How does a small protein hold on to a surface that is partly greasy and partly charged? The site in question had a helix bearing leucines among lysines and arginines, next to a set of loops and a pair of histidines. A binder had to cover nonpolar surface there without stranding polar groups away from water.

The target was a bacterial PTS sugar transporter subunit IIA: MKFTDLLSDAQIVVADAPAEKTAAIRLLIETLHERGVLERPADALSMVLEREAEYPTGIGCGVAIPHGNTWPVDEPIVAIGLFRPGLDFGAPDGQAASVLVLLLTATGMTSMHLKLLARISRLAKHGLAERLESLATAEEILHAVENCEHDFLDI

The starting point was a 63-residue minibinder, for which no reliable bound pose was predicted: DDEDEDFSDDERRFADRVFFQLLAGYEGRDKAIEIVRSYTKKFGSSESIEKFAEDIYDEAFEQ

Structure prediction before any mutation:
């Protein structure tokens, strides 16, 4: 399963960064709910913030992966938030995260959860944040993420 | 995959935490596998979890 198989332009949010990471996570989740991407924004927010408080999800290279459990779903809920300037997500390289990749998985999706974490980490390591840096629209961003993933699956 | 194991919520939280420590530290493949092995011994289903962790690490860090 490709990460971009789970994405559409409705799952991509571009915004000015709010004051800190909790506000950014809230903005992303609430926007996705307004667009009909996820049903239970308060539950999603609570689970994601609880996980974030346990251990920050900044992975470096300008990317963080705020994530949590969700109610029963047929497939993972993913989204991308592009926030400018970047926000402190505790990354080991000290770089602020401008790209938030939201990942919501249900109980019983653990192997898919970990495979997606690994895929998103590979995208980050290979320059995802740099590729998105100057883009403005969900359509541009979706195509850039698809190209980034394609570059690593096929040569 | 038909052969993927489902893990308990506690196992998921451990695997998730280990993954973020590995990714955040940019540590090598052998260290990543060693850390996963220590956690799989705790949960008692080590061989398939170790193979799964190797595949996930290779996915995350191979070019």
């Amino acid at each position: 399963m490709k990460f971009t198989d789970l994405l559409s332009d409705a799952q991509i949010v571009v915004a000015d960064a709010p004051a800190e990471k909790t506000a950014a996570i809230r903005l992303l989740i609430e926007t996705l709910h307004e667009r009909g991407v996820l049903e239970r924004p308060a539950d999603a927010l609570s689970m994601v913030l609880e996980r974030e408080a346990e251990y920050p999800t900044g992975i470096g290279c300008g990317v963080a992966i705020p994530h949590g459990n969700t109610w029963p779903v047929d497939e993972p809920i993913v989204a991308i938030g592009l926030f400018r300037p970047g926000l402190d997500f505790g990354a080991p390289d000290g770089q602020a995260a401008s790209v938030l990749v939201l990942l919501l998985t249900a109980t019983g999706m653990t192997s898919m959860h970990l495979k997606l974490l690994a895929r998103i980490s590979r995208l980050a390591k290979h320059g995802l944040a740099e590729r998105l840096e100057s883009l403005a629209t969900a359509e541009e961003i979706l195509h850039a993420v698809e190209n980034c993933e394609h570059d690593f699956l096929d040569i | 995959d038909d052969e993927d194991e489902d893990f308990s919520d506690d196992e998921r939280r451990f695997a998730d935490r280990v993954f973020f420590q590995l990714l955040a530290g940019y540590e090598g493949r052998d260290k990543a596998i060693e850390i996963v092995r220590s956690y799989t011994k705790k949960f008692g289903s080590s061989e398939s979890i170790e193979k799964f962790a190797e595949d996930i690490y290779d996915e995350a860090f191979e070019q």

Every structure and binding effect here was computed, and none was measured. At each step, a script made mutations in the best binder so far, which we will call the parent.

## Step 1: D2P/E27D/A53L

D2P/E27D/A53L was flagged as a possible affinity gain and became the parent. The binder now had a credible pose, yet L53 only grazed the target's L114, and neither P2 nor D27 made a lasting contact. The mutations may have acted through the binder's own shape, but the contacts could not tell us how, or which one mattered.

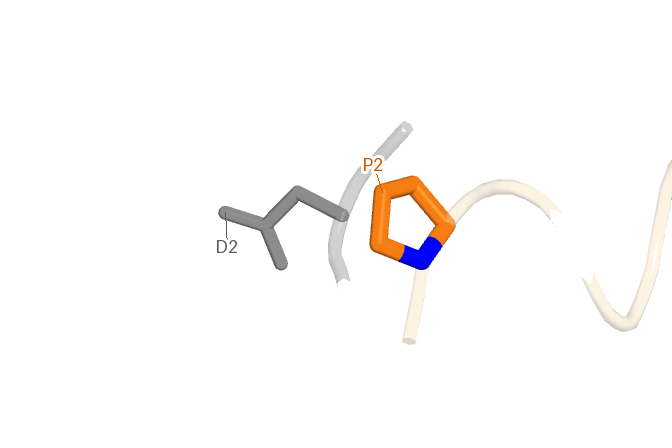
Close-up of D2P, with no target residue near enough to draw; close-ups show the old side chain in gray, the new one in orange and target residues in blue. Each close-up shows one of several predicted models, with close polar atoms joined by dashes; only those that persist from model to model count as bonds in the text.

## Step 2: F20Q/A60K

For F20Q/A60K, the predicted strength of binding shrank sharply, and the parent stayed. F20, in the binder's second helix, had rested against the target's Y55, T57, I59, H67 and L117, while A60, in the fourth, had sat against target A118. The variant had no reliable pose. Losing a well-surrounded aromatic ring was a likely cause, though a lysine beside a basic helix could also have hurt.

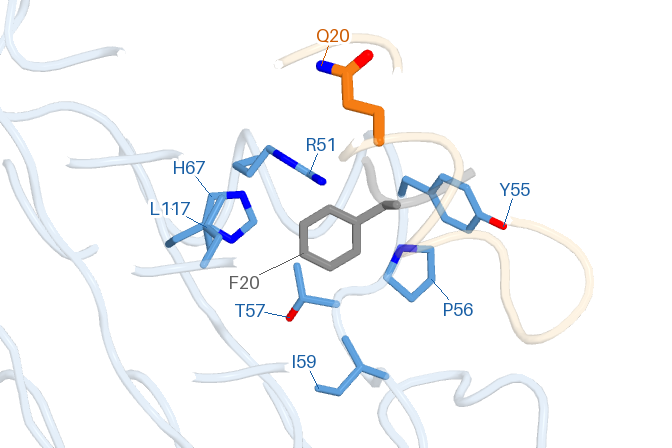
F20Q, shown with target R51, Y55, P56, T57, I59, H67 and L117.

## Step 3: E5D

The E5D variant was predicted to engage the target about as strongly as the parent did, and we moved on without it. In the first helix, E5 had brushed target G108; the shorter acid brushed T110 and S111 as well. Elsewhere, binder Q21 stopped packing against target Y55. Such marginal contacts seemed to count for little.

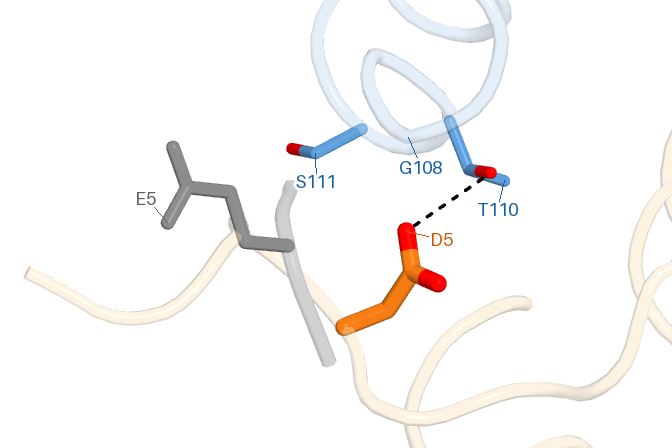
E5D, shown with target G108, T110 and S111.

## Step 4: A15I/S45A

By the model's reckoning, A15I/S45A was a stronger binder than the parent, and it took over. In the second helix, A15 had hardly reached target L114, whereas isoleucine packed against it. Loop position 45 made no lasting contact either way. Binder Q21 gained a hydrogen bond to target Y55, and L23 a backbone hydrogen bond to target K125. Meanwhile, R13 lost its salt bridge to target E54, and A60 its packing on target A118. Better nonpolar contact at position 15 was the natural explanation, although the two mutations were not separated.

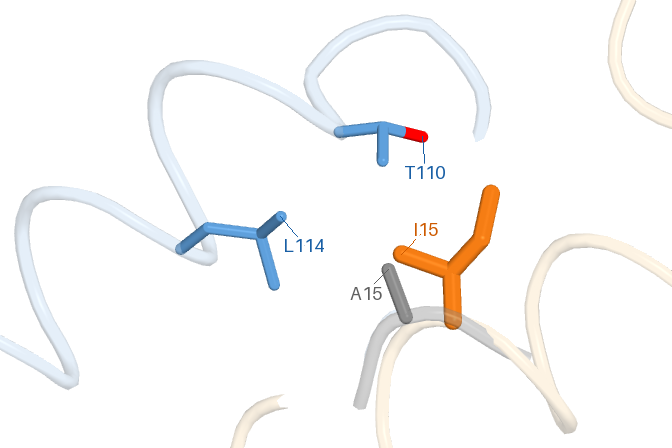
A15I, shown with target T110 and L114.

## Step 5: F61K

F61K raised a flag for a large predicted loss of affinity and was discarded. F61, in the fourth helix, had lain against the target's A118 and R122; with lysine, no dependable pose remained. A phenyl ring can lie along an arginine side chain, whereas lysine probably gave up that packing and brought like charges together.

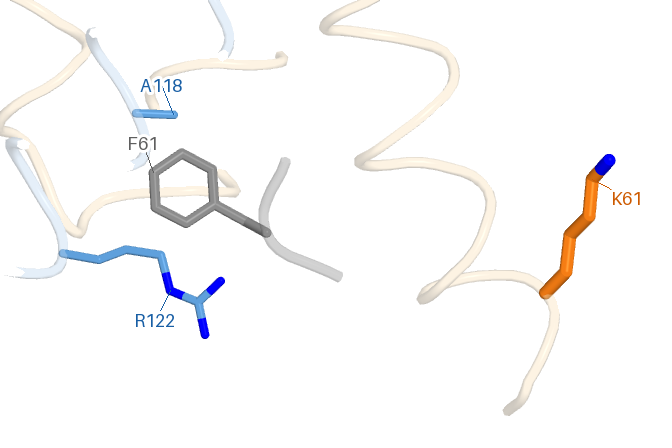
F61K, shown with target A118 and R122.

## Step 6: D4P

With D4P, the computed strength of binding held roughly steady, and the parent was retained. D4, in the first helix, had hydrogen-bonded to the backbone of target T110 and S111, and had also packed against and bonded to S111 itself. Proline kept none of this. Why so little effect? Exposed hydrogen bonds compete with water, so their net value may have been small.

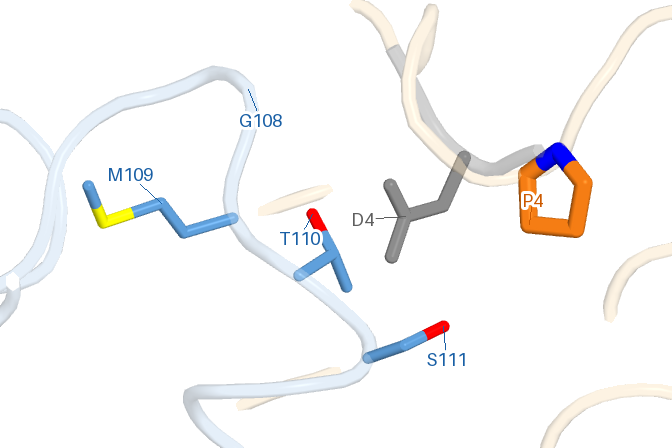
D4P, shown with target G108, M109, T110 and S111.

## Step 7: I15Q

The I15Q variant was modelled as engaging the target far less strongly than the parent did, and was dropped. The packing of I15 against target L114 went, along with any reliable pose. Alanine had been tolerated here, so the trouble was probably more than lost bulk: glutamine placed a polar amide against a leucine that could offer it no hydrogen bond.

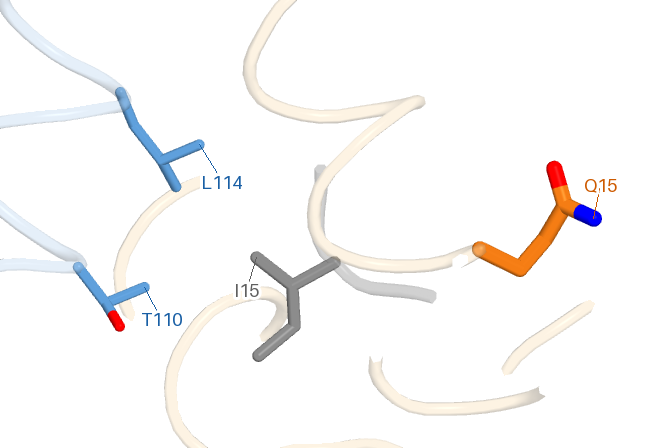
I15Q, shown with target T110 and L114.

## Step 8: I56Y

The model rated I56Y a much weaker binder than the parent, so isoleucine stayed. From the fourth helix, I56 had packed against the target's S111 and L114. Tyrosine found no lasting contact, and the binder adopted a different pose. Its long, rigid ring was probably too much for the space between the helices.

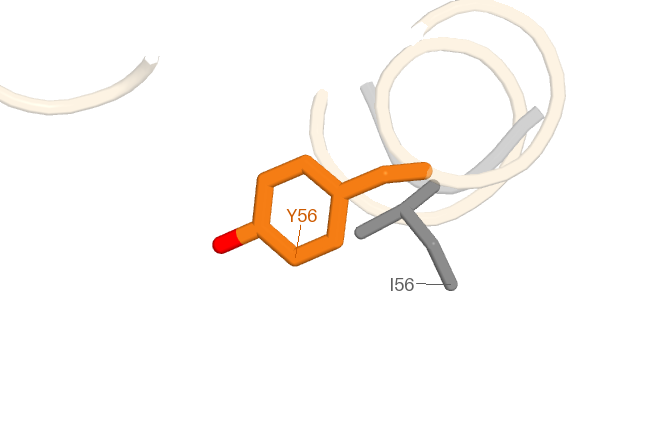
I56Y, with no target residue near enough to draw.

## Step 9: I56V

I56V registered as probably neutral for predicted affinity and was not adopted. Valine kept the packing on target L114 but not on S111, and hydrogen bonds from binder D4 to target S111 and from Q21 to target Y55 disappeared. Taken with the tyrosine result, this suggested that position 56 needed a compact, branched side chain on L114 and could spare one carbon.

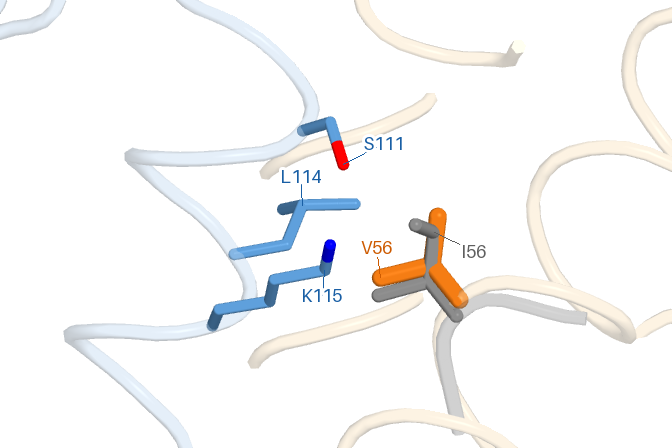
I56V, shown with target S111, L114 and K115.

## Step 10: E5K/F52A

For E5K/F52A, the expected strength of binding fell steeply, leaving the parent in place. E5 had only skimmed target G108, while F52, in the fourth helix, had packed against target T110 and L114. Neither replacement kept a stable contact. Removing the ring from L114 looked the likelier cause, but the charge reversal was never tested alone.

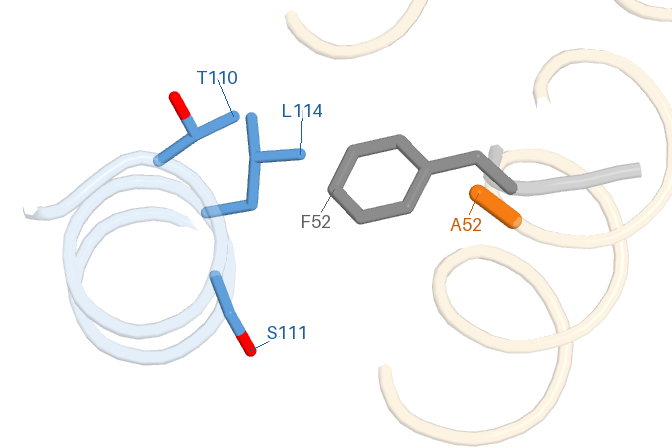
F52A, shown with target T110, S111 and L114.

## Step 11: G25N

The G25N variant was predicted to engage the target more strongly than the parent did, and it was carried forward. Glycine, at the end of the second helix, had made no lasting contact; asparagine just reached target P92. Binder R13 regained its salt bridge to target E54, while D4 stopped packing on target S111. The new touch was light, so the benefit may have come indirectly, through a small adjustment of the helix.

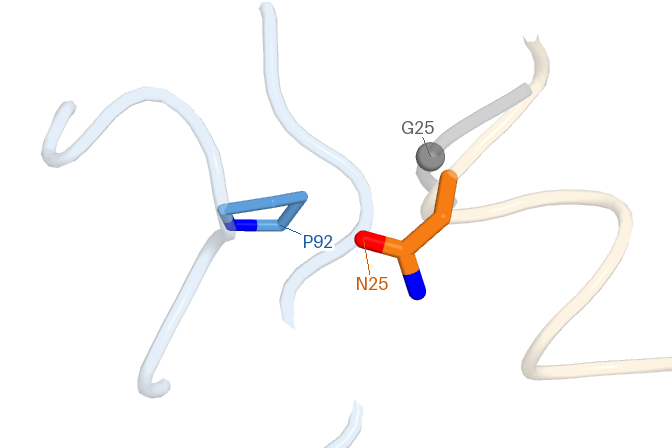
G25N, shown with target P92.

## Step 12: E59I/A60M

As the model saw it, E59I/A60M was a far weaker binder than the parent, and it was set aside. In the fourth helix, E59 had both packed against target K115 and formed a salt bridge with it; isoleucine scarcely reached that lysine. A60 had grazed target A118 and R122, whereas methionine packed on K115 and A118. Binder F19 gained packing on target L117, and A24 lost its packing on target P92. The broken charge pair was the obvious suspect, though this step alone could not establish that.

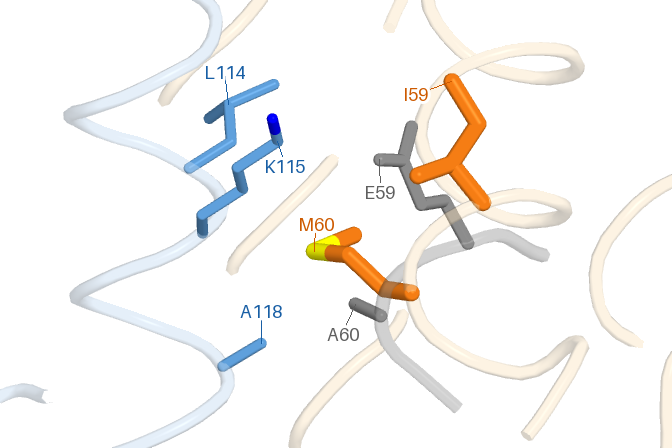
E59I/A60M, shown with target L114, K115 and A118.

## Step 13: R17W/F19Y

R17W/F19Y was flagged for a possible large drop in affinity and went no further. Both positions lay in the second helix. Tryptophan packed on target Y55, which arginine had merely brushed, and tyrosine added target L117 to the L114 and A118 contacts of F19. So the contacts did not explain the result. Burying the tyrosine hydroxyl may have been costly, or the tryptophan may have fitted poorly.

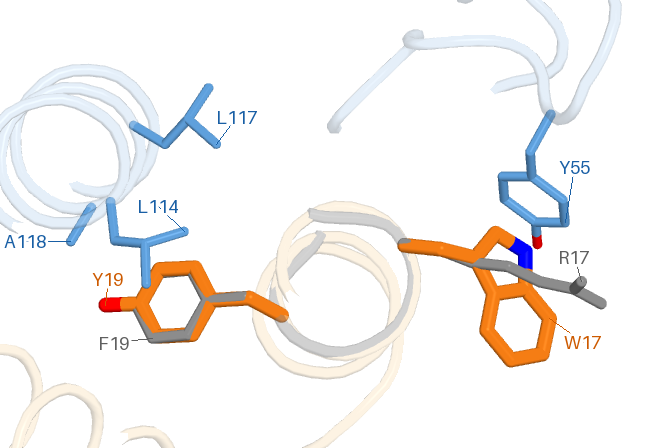
R17W/F19Y, shown with target Y55, L114, L117 and A118.

## Step 14: P2L/Q63N

For P2L/Q63N, the predicted strength of binding persisted at about the same level, and the parent was unchanged. P2 had by now come to pack on target S111, which leucine only grazed. At the other end of the binder, either amide at position 63 lightly touched target R122. Binder A24 also lost its packing on target P92. Neither terminus appeared to bear much load.

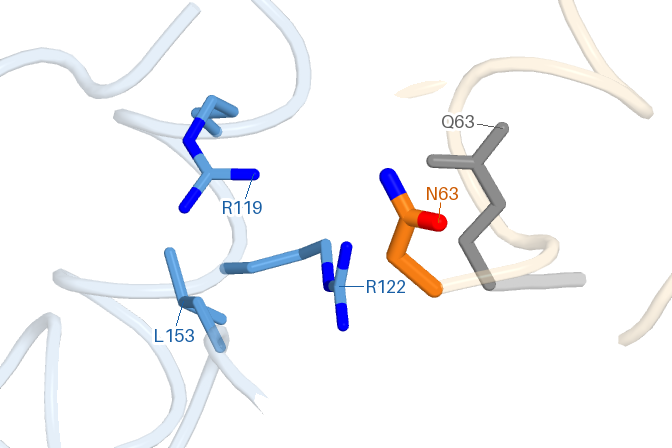
Q63N, shown with target R119, R122 and L153.

## Step 15: Q63N

On its own, Q63N was computed to engage the target about as strongly as the parent did, and it was not kept. The glancing contact with target R122 remained, and binder F20 gained packing on target Y55. Shortening a terminal amide side chain apparently changed little that mattered.

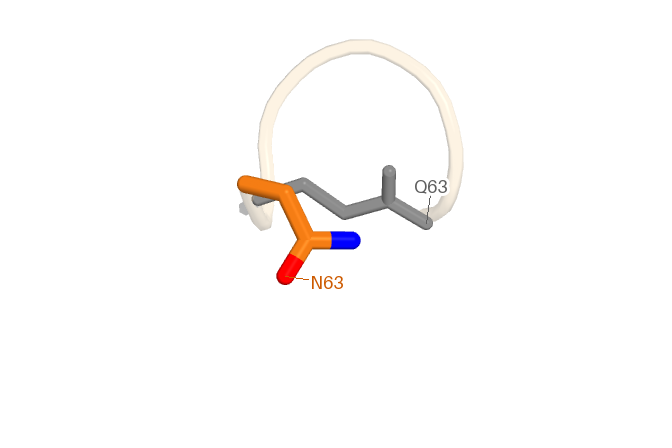
Q63N, with no target residue near enough to draw.

## Step 16: E54I

The model judged E54I a stronger binder than the parent, and it became the new parent. Binder position 54, in the fourth helix, made no lasting target contact as either residue, but binder Y26 now packed against target K125. The effect was presumably indirect: isoleucine may have altered how the binder's helices sat together.

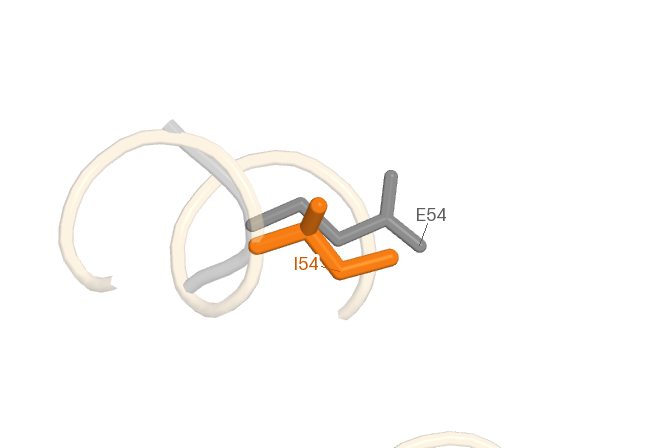
The binder's E54I, with no target residue near enough to draw.

## Step 17: F20V/A24F

F20V/A24F drew a flag for a steep predicted fall in affinity and was rejected. F20 had nestled among the target's T57, G58, I59, I65, H67 and L117, while valine held no lasting contact. One helical turn along, A24 had packed on target P92; phenylalanine instead met target Y55, in a different pose. A ring placed nearby apparently could not stand in for F20. As in step 2, however, a second mutation shared the possible blame.

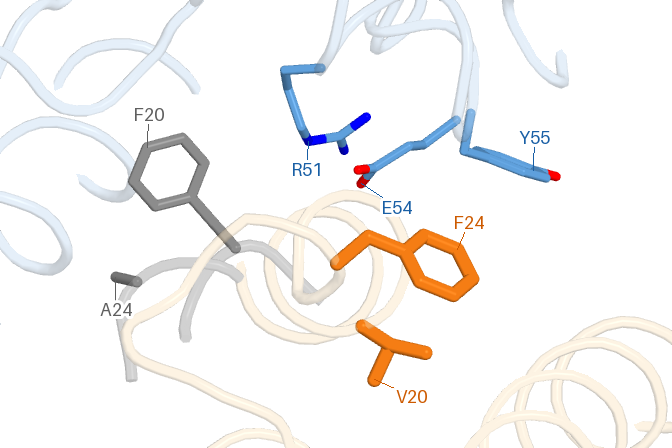
F20V/A24F, shown with target R51, E54 and Y55.

## Step 18: D10A/A60M

For D10A/A60M, the modelled strength of binding grew, and both mutations were carried forward. Position 10, in the second helix, had no lasting contact before or after. M60 kept alanine's backbone hydrogen bond to target R122 and added packing on target K115, A118 and R119. Binder I15 gained packing on target T110, and F52 on target S111. In exchange, D4 lost its hydrogen bond to target S111, F20 its packing on target L117, and A24 its packing on target P92.

A flexible methionine plausibly suited the hydrocarbon stems of those basic side chains, though D10A may have contributed. Since A60M also appeared in step 12, this result pointed to E59I as the trouble there, albeit in a different parent.

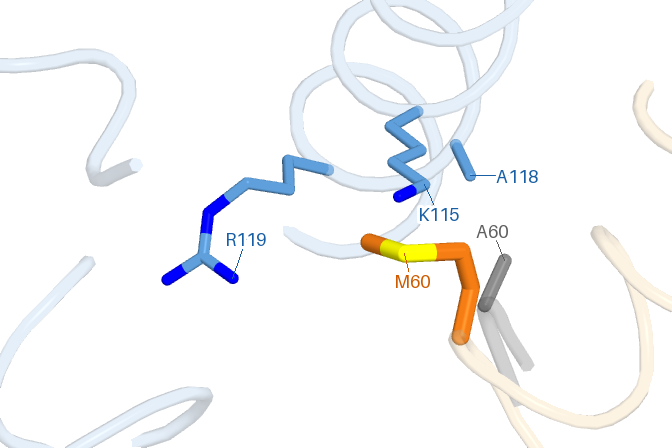
A60M, shown with target K115, A118 and R119.

## Step 19: E5A/D6G

The E5A/D6G variant was expected to engage the target about as strongly as the parent did, so the parent stood. Neither first-helix position had a lasting contact before or after. Binder D4, F20 and A24 gained packing on target G108, L117 and P92, respectively, while R17 lost a backbone hydrogen bond to target Y55. The two acids seemed dispensable.

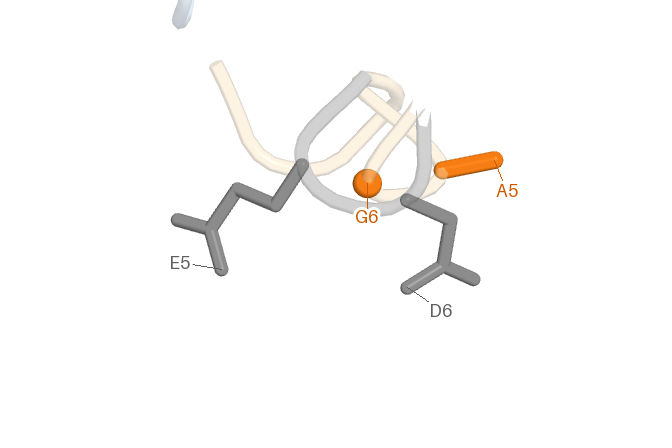
E5A/D6G, with no target residue near enough to draw.

## What the target asked for

The best design came from step 18 and carried D2P/D10A/A15I/G25N/E27D/S45A/A53L/E54I/A60M. It had a confidently modelled interface and was predicted to bind far better than the start.

Its sequence was: DPEDEDFSDAERRFIDRVFFQLLANYDGRDKAIEIVRSYTKKFGASESIEKFLIDIYDEMFEQ

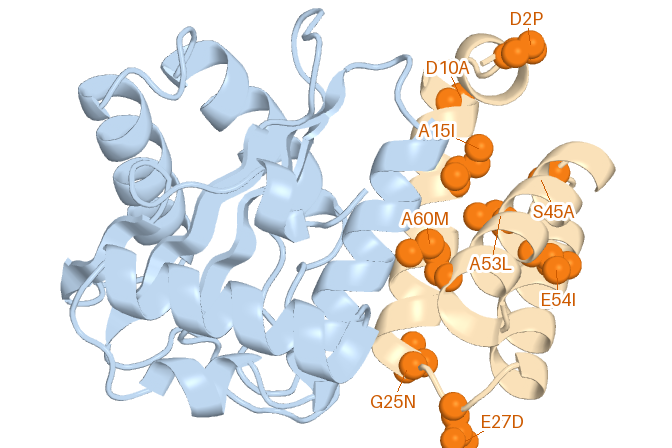
The whole final complex, with the target in pale blue, the binder in pale orange and side chains that differ from the start as orange spheres.

So what did the predictions favor? First came a nonpolar cover for target L114, supplied by the binder's I15, F19, F52 and I56. Position 15 did well as isoleucine, and position 56 as isoleucine or valine. Next came phenylalanine at 20, set among target Y55, T57, I59, I65 and H67. Farther along the target's helix, binder L23 covered L117, A118 and S121, while M60 and F61 lay against A118 and its basic neighbors.

Around that core, the models favored an acid at binder position 59, facing target K115. Binder D16 formed a salt bridge with target R51 and hydrogen bonds with Y55, H67 and H113, although D16, like L23, was never varied. The first helix and the C-terminus were generally forgiving, and a position away from the interface could still help.

The predictions argued against glutamine at 15, tyrosine at 56 and lysine at 61. Less directly, since the mutations came in pairs, they warned against removing the rings at 20 and 52, giving up the acid at 59, or combining tryptophan at 17 with tyrosine at 19. Overall, they favored closely fitted nonpolar side chains at the center, with acids placed to meet the target's positive charges.